The binder covers a largely helical surface of a putative pterin-4-alpha-carbinolamine dehydratase from Actinomycetes, where aspartate and glutamate side chains lie beside leucines and alanines. It is a nanobody, numbered here sequentially along the chain, as is the target. All structures and outcomes are computed predictions, and real binding may differ.

Target sequence: MGDSTETDTISAEEFSATADVSEWHPADGTATAVFRTGSFARGVDFVDLIGELADAADHHPDVDLRYPSVTVRLSSHDIGGLSRRDAALARAISDAARSLGVEAETDEG

Starting nanobody: QLQLVESGGGLVQPGGSLRLSCEASGFPVSDLGTGWYRQAPGKQRELVAFILRRGIIAYADSVKGRFTISRDNAKNTVYLQMNSLRPEDTAIYYCAAVYRSGGGSDSYWGKGTPVTVSS

The predicted pose of the binder on its target:
């Protein structure tokens, strides 16, 4: 059963408070984080985890896998901005990164 | 057809422990990503713990060190051992599974098992 409040846009400030993870940078209706995976193989493992979390949430990010890092971008394209689903998935992805010992960058990726 | 049935919830005092079980039928849990989510009244459902079919595990920071997810493939069951429970752990706990096929994936959810942590 869906919750209709999950499809309302939220401010960058509300996103940051809800996600409670500083590595995500909300701007222009998108939240972006960069994770220092350190090798392509660890990047593949991290992307696999992101995929399963996204499927569980029925909400999917854009993901850019590079040799040293994975960049993740969250947005609710259908509503033209950020939603509570973006914040929840951002938190789940950050928790997953920490479980894998993957550090996030604190600057723009 | 994949079905997930949670059990083991209840009322417990702060500092106590509970063990939740999620029995799967219809597919082997070894072929599934599986996890636990929780939802408190008025809040979004949030990740508690997740285990990929390959065995990689993630925990929410709020439960790390207190909760342990595990999988028993022979019993087709996923467990969540919850120790050092706090009032903020009060929620309905849901078992979730993800099945990935070559053409896509589906998610499946149990009906939930309530956990109340109160003195």
């Amino acid at each position: 059963m869906g919750d209709s409040t999950e499809t309302d846009t939220i401010s960058a400030e509300e996103f940051s408070a809800t996600a409670d993870v500083s590595e995500w940078h909300p701007a222009d209706g998108t939240a972006t984080a960069v994770f220092r995976t350190g090798s392509f193989a660890r990047g593949v493992d991290f992307v696999d985890l992101i995929g399963e979390l996204a499927d569980a949430a029925d909400h999917h990010p854009d993901v850019d896998l590079r040799y040293p890092s994975v960049t993740v971008r969250l947005s609710s394209h259908d509503i033209g901005g950020l939603s509570r689903r973006d914040a929840a998935l951002a938190r789940a992805i950050s928790d997953a990164a920490r479980s894998l010992g993957v550090e996030a960058e604190t600057d723009e990726g | 057809q994949l079905q997930l049935v949670e059990s083991g919830g209840g009322l417990v005092q702060p500092g106590g422990s509970l063990r939740l079980s999620c029995e799967a039928s219809g597919f082997p849990v070894s072929d599934l990503g599986t996890g636990w989510y929780r939802q408190a009244p008025g809040k979004q459902r949030e990740l508690v713990a997740f285990i990929l079919r390959r065995g990689i595990i993630a925990y929410a920071d709020s439960v790390k060190g207190r909760f342990t997810i595990s999988r028993d493939n022979a019993k087709n069951t996923v467990y969540l051992q919850m120790n050092s429970l706090r009032p903020e752990d009060t929620a309905i706990y849901y078992c979730a599974a993800v099945y990935r096929s070559g053409g896509g994936s589906d998610s499946y959810w149990g009906k939930g098992t309530p956990v109340t942590v109160s003195s």

At the outset, the nanobody lays CDR2 across the target's helices, with support from CDR3 and the framework. It serves as the first running best.

In comparison to the running best, the binder carrying Phe50Ile+Arg100Tyr shows a predicted gain in affinity. In CDR2, Ile50 rests against target Glu52 and Leu53, as the phenylalanine did. In CDR3, Arg100 only grazed target Asp55, and Tyr100 finds no lasting partner. Elsewhere, binder Ile56 picks up target Leu49 and binder Val98 picks up target Glu52. Closer packing may explain the gain, but neither substitution can be credited alone. Both are carried forward.

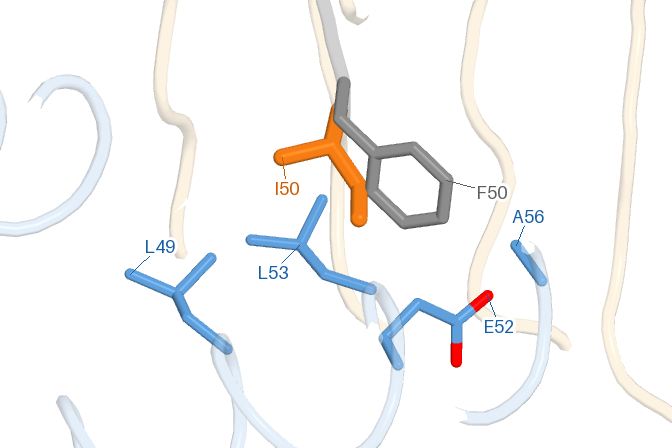
Phe50Ile, with the old side chain in gray, the new one in orange, and target Leu49, Glu52, Leu53 and Ala56 in blue. Only one of the repeated predictions is pictured each time, with dashes for its possible hydrogen bonds; some don't hold up in repeat predictions, and the text doesn't count them.

The Gly33Tyr+Thr34Ser variant, modelled in complex with the target, is seemingly a much weaker binder. Both CDR1 residues formerly just brushed target Glu52. Now Tyr33 lies against target Asp48 and Glu52, hydrogen bonding to the former, and Ser34 makes a backbone hydrogen bond to the latter. But framework Gln44 and Asp61 lose their hydrogen bonds to target Arg84 and Asp95, so the new contacts may come at the expense of the overall fit.

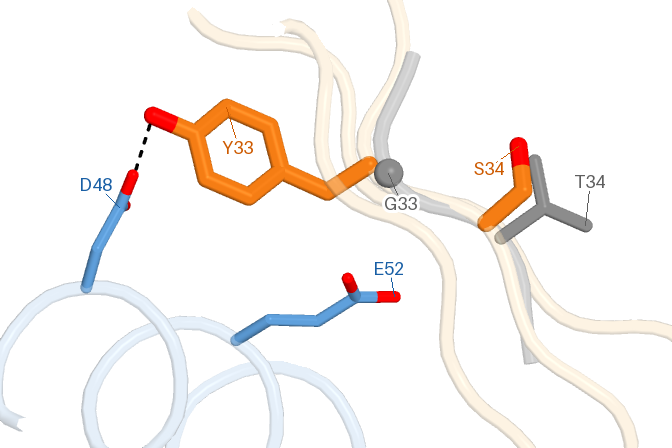
Gly33Tyr+Thr34Ser beside target Asp48 and Glu52.

When you put Ser105Lys into the binder, predicted affinity holds. The CDR3 serine hydrogen bonded to target Asp55, whereas the lysine settles on nothing, despite its complementary charge. That hydrogen bond appears to be worth little, and the running best stays as it is.

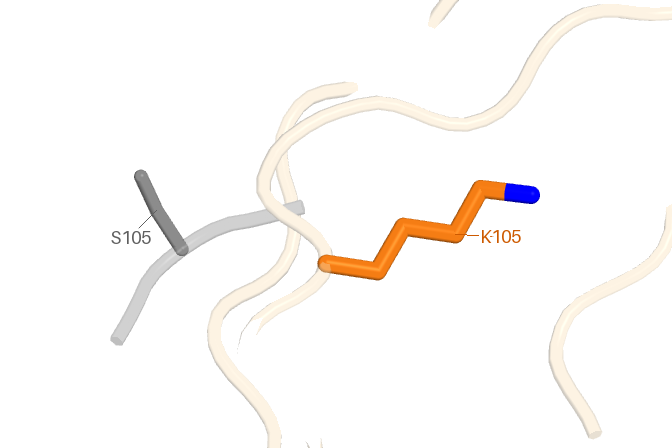
Ser105Lys, with the old binder laid onto the new pose and no target residue near enough to draw.

Following Leu52Ile, the binder is expected to bind the target more tightly. Either CDR2 side chain sits against target Asp48, Leu49 and Glu52, but neighboring binder Arg53 now makes a salt bridge and a backbone hydrogen bond with target Glu52. Branching closer to the backbone may position the loop for these bonds, which apparently outweigh some lost packing, including that of binder Tyr37 on target Ala56. This design becomes the running best.

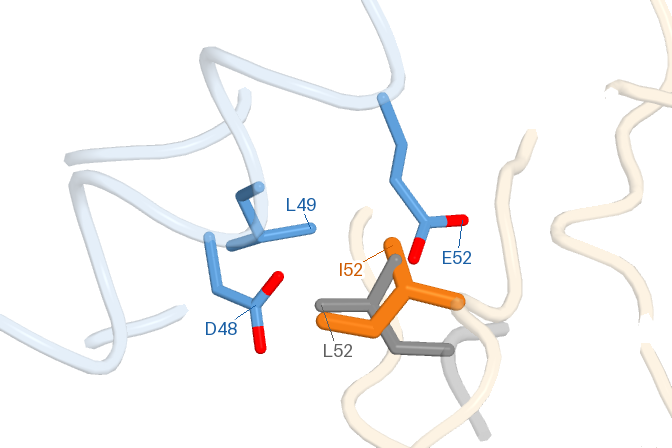
Leu52Ile with target Asp48, Leu49 and Glu52.

If the binder undergoes Gly33Tyr+Tyr59Leu, its complex is predicted to form far less readily. In CDR2, Leu59 keeps the backbone hydrogen bond to target Ser99, which needs no particular side chain. Tyr33 again engages target Asp48 and Glu52, while binder Arg53 loses both bonds to that glutamate and binder Ile52 leaves target Leu49. Tyr33 is the natural suspect, being shared with the earlier pair, although neither design isolates it.

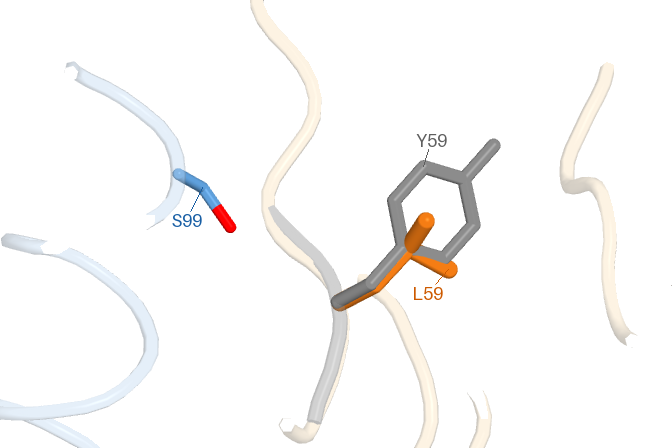
Tyr59Leu next to target Ser99.

Compared with the running best, the binder carrying Ile56Leu shows essentially no change in computed affinity. Leucine touches target Asp45 and Leu49 just as isoleucine did, suggesting that this CDR2 site accepts either aliphatic shape. Ile56 stays.

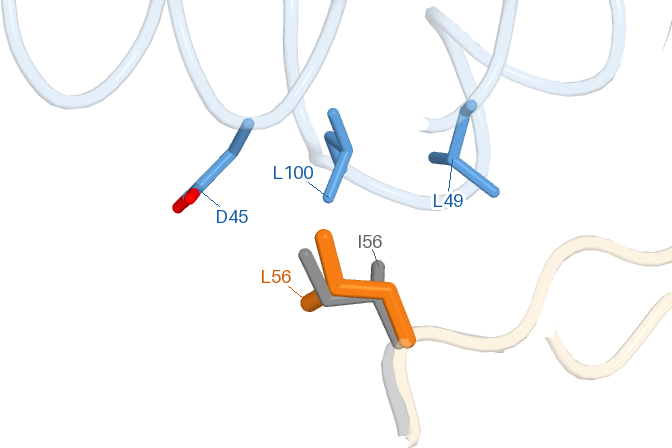
Ile56Leu with target Asp45, Leu49 and Leu100.

Modelled on the target, the Ala58Gly variant looks like a far weaker binder. The methyl group of this CDR2 alanine nestled against target Leu49 and Ala96, whereas glycine loses both and merely skims target Ser99. Binder Arg53 also loses its backbone hydrogen bond. An unfilled hydrophobic space and a more flexible backbone could both contribute.

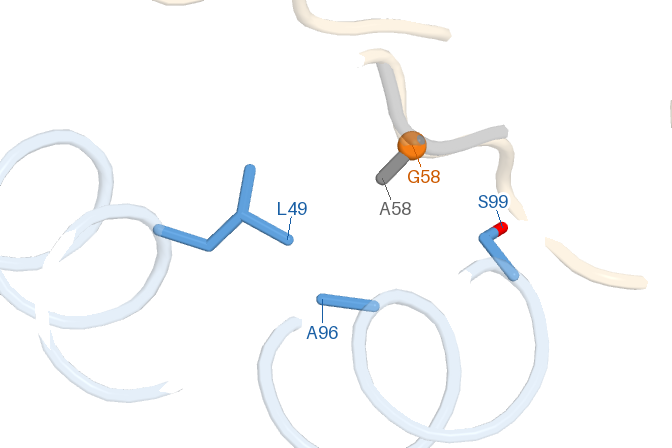
Ala58Gly among target Leu49, Ala96 and Ser99.

When you put Ile56Glu into the binder, predicted affinity falls. The glutamate still reaches target Leu49, but it brings a negative charge close to target Asp45, where isoleucine simply made contact. Repulsion between the carboxylates is the likely cost, given that neutral leucine is tolerated.

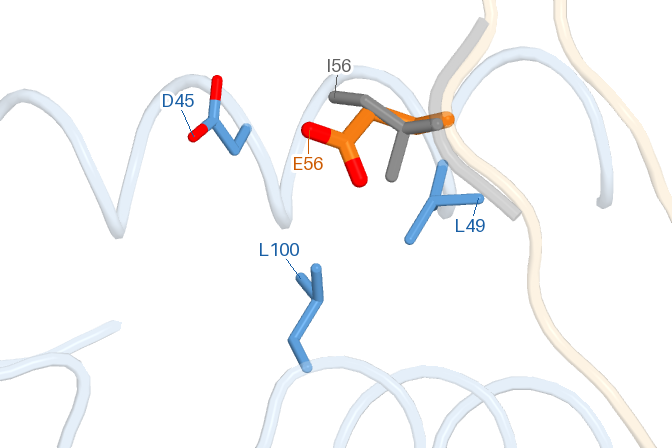
Ile56Glu with target Asp45, Leu49 and Leu100.

Following Arg53Tyr+Ser105Thr, the binder is expected to bind less tightly. Tyr53 has no stable contact to replace the arginine's salt bridge and backbone hydrogen bond with target Glu52. Binder position 105 hardly meets target Asp55 before or after, though binder Tyr100 loses a hydrogen bond that it makes to this aspartate in the running best. The missing charge pair is a plausible cause, but the threonine may share the blame.

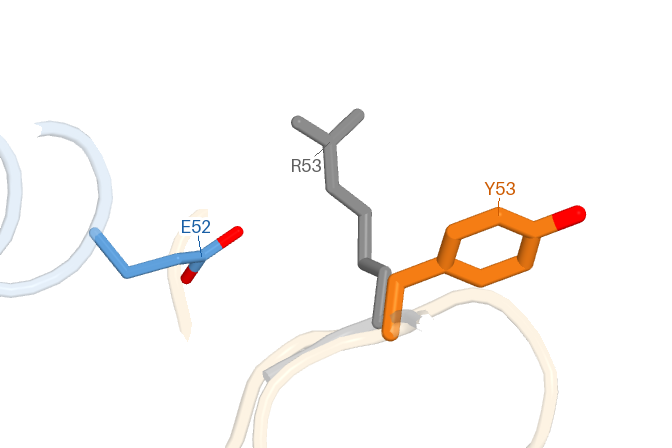
Arg53Tyr beside target Glu52.

If the binder undergoes Ala58Leu, the modelled complex forms much less readily. Leucine meets the same target residues as alanine, Leu49 and Ala96, but the nanobody shifts its position. Framework Gln44 comes away from target Arg84, and framework Leu47 from target Leu53. Taken with the glycine result, this suggests a space that fits a methyl group and little more.

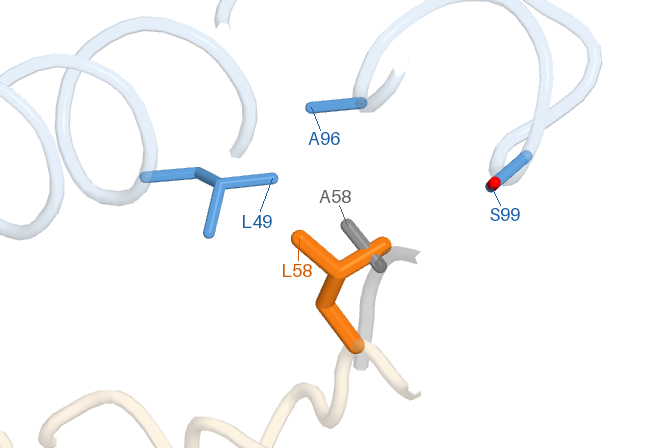
Ala58Leu among target Leu49, Ala96 and Ser99.

Against the running best, the binder carrying Ile50Phe shows a gain in predicted affinity. The restored ring keeps target Glu52 and Leu53 and extends to target Ala56, presumably covering more hydrophobic surface, although binder Ile56 lets go of target Leu49. This hints that the first design owed its gain to Arg100Tyr, but binder Ile52 has arrived since and may have changed what fits here. Phe50 is carried forward.

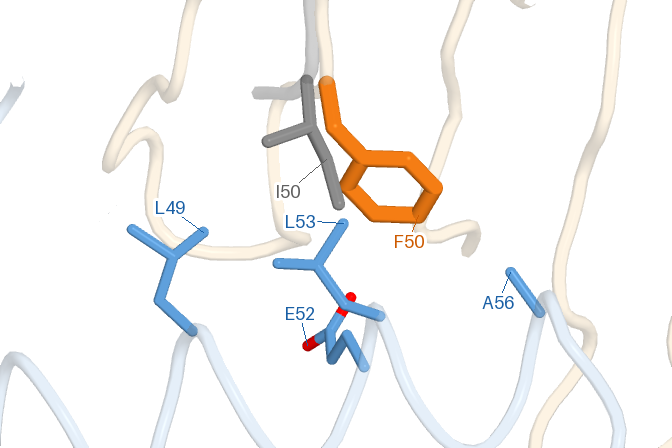
Ile50Phe with target Leu49, Glu52, Leu53 and Ala56.

The Gly33Asn+Arg53Asn variant, modelled with the target, is seemingly a far weaker binder. It cannot be placed reliably on the target, so there are no new contacts to interpret. Removing the arginine that paired with target Glu52 may hurt, as may giving binder position 33 a side chain.

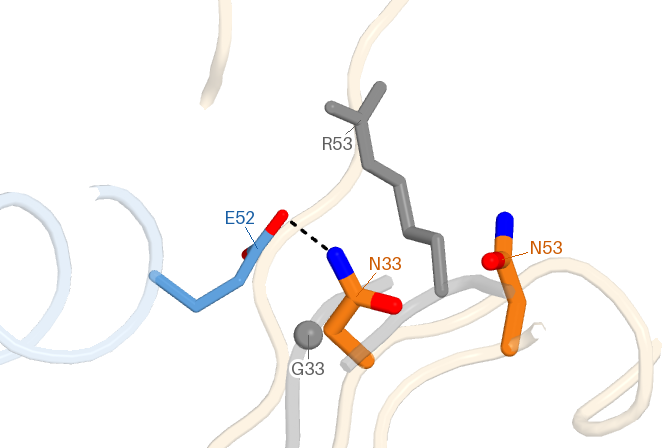
Gly33Asn+Arg53Asn with target Glu52.

When you put Ile52Leu+Arg54Gln into the binder, computed affinity falls sharply. Leu52 retains the isoleucine's packing partners, but Gln54 trades the arginine's salt bridges with target Asp45 and Asp48 for glancing contact with target Asp48 and Glu52. Binder Asp61 also loses its backbone hydrogen bond to target Asp95. Losing this CDR2 charge probably matters, though the design also undoes a favorable substitution.

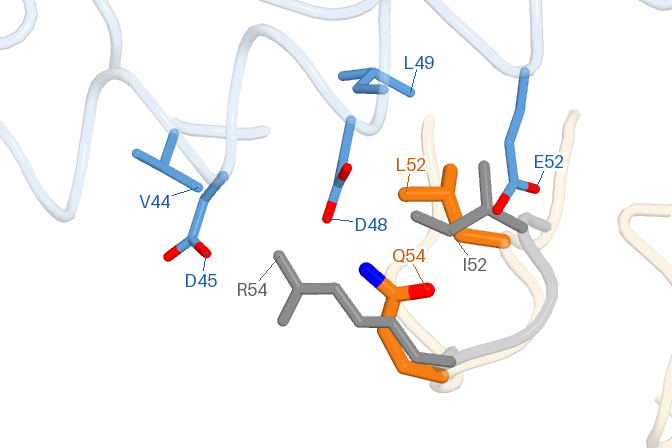
Ile52Leu+Arg54Gln with target Val44, Asp45, Asp48, Leu49 and Glu52.

Following Ile52Asn+Ala58Val, the binder is predicted to hold the target less tightly. Asn52 gives up packing against target Asp48 and adds a hydrogen bond to target Glu52, while Val58 adds target Asp95 and Ser99 to the alanine's partners. New polar contacts appear elsewhere too. Yet binder Gln44 loses its hydrogen bond to target Arg84, and binder Leu47 and Phe50 leave target Leu53 and Ala56, respectively. The resemblance to Ala58Leu suggests that extra bulk unseats the framework, though the valine is not tested alone.

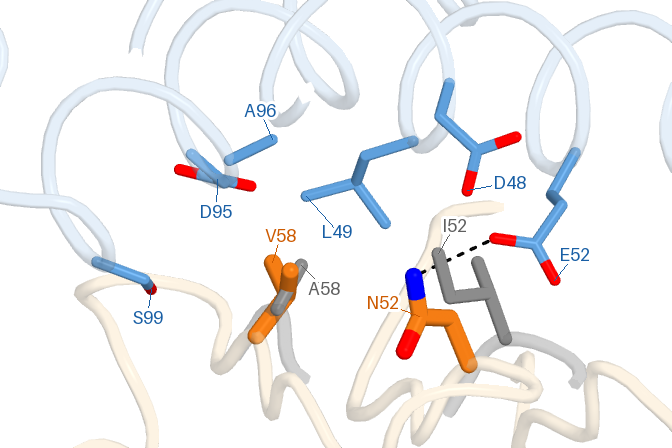
Ile52Asn+Ala58Val with target Asp48, Leu49, Glu52, Asp95, Ala96 and Ser99.

If the binder undergoes Ser107Phe, its complex is expected to form less readily. The CDR3 serine sat against target Ala56, whereas the ring lies against target Asp58, and binder Gln44 loses its packing with target Arg84. A carboxylate is probably a poor partner for a large nonpolar group.

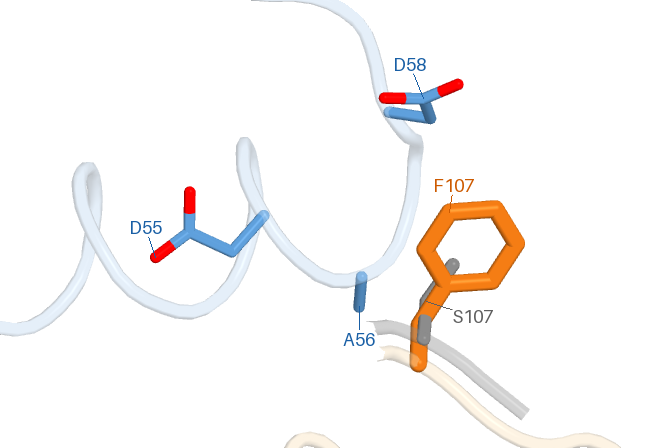
Ser107Phe near target Asp55, Ala56 and Asp58.

In comparison to the running best, the binder carrying Phe50Arg+Val98Met shows a large predicted loss of affinity. Phe50 covered target Glu52, Leu53 and Ala56, and Val98 in CDR3 covered target Asp55 and Ala56. No trustworthy arrangement emerges for the variant. A charge over the hydrophobic patch or crowding by methionine could be responsible, but the two cannot be separated.

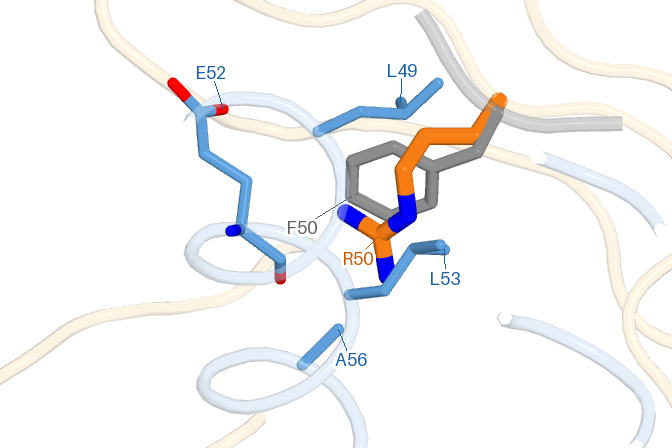
Phe50Arg, with the variant laid onto the earlier design's pose beside target Leu49, Glu52, Leu53 and Ala56.

The Arg54Lys variant, modelled in the complex, is seemingly no different as a binder. Lysine preserves the salt bridges to target Asp45 and Asp48, which glutamine could not, so positive charge appears to matter more here than the group carrying it. Arg54 stays.

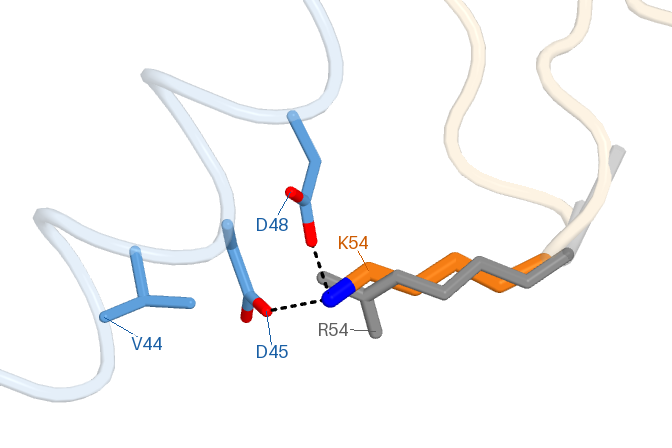
Arg54Lys with target Val44, Asp45 and Asp48.

The best design overall differs from the start by Leu52Ile+Arg100Tyr, with binder position 50 back at phenylalanine. It is predicted to bind far better than the starting nanobody, and its interface is modelled with confidence.

Final nanobody: QLQLVESGGGLVQPGGSLRLSCEASGFPVSDLGTGWYRQAPGKQRELVAFIIRRGIIAYADSVKGRFTISRDNAKNTVYLQMNSLRPEDTAIYYCAAVYYSGGGSDSYWGKGTPVTVSS

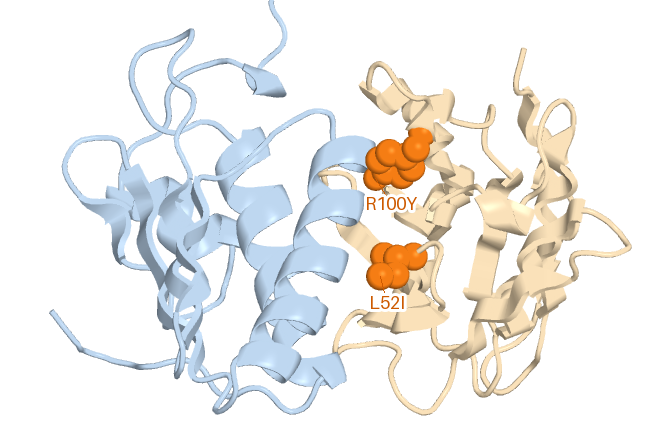
The whole final complex, with the target in pale blue, the binder in pale orange and the Leu52Ile+Arg100Tyr side chains as orange spheres.

For this target, the predictions favor a CDR2 that meets the acidic residues with positive charge and the hydrophobic ones with closely fitted side chains. For charge, that means binder Arg53 facing target Glu52, and arginine or lysine at binder position 54 facing target Asp45 and Asp48. For fit, it means binder Phe50 over target Leu53 and Ala56, binder Ile52 on target Leu49, isoleucine or leucine at binder position 56, and the small binder Ala58 against target Leu49 and Ala96. Around this core, CDR3 residues Val98, Tyr100 and Ser107 cover the area of target Asp55 and Ala56. Framework Gln44 holds target Arg84, framework Leu47 lies on target Leu53 and Ala92, and framework Asp61 pairs with target Arg98.

In the binder, the predictions argue against shrinking or enlarging Ala58, an acid at 56 and a bulky ring at 107. On the evidence of paired substitutions only, they also disfavor replacing Gly33, removing the charge at 53 or 54, and putting a charge at 50. Added local contacts are no guarantee of better predicted binding, particularly when the framework loses its hydrogen bonds in exchange.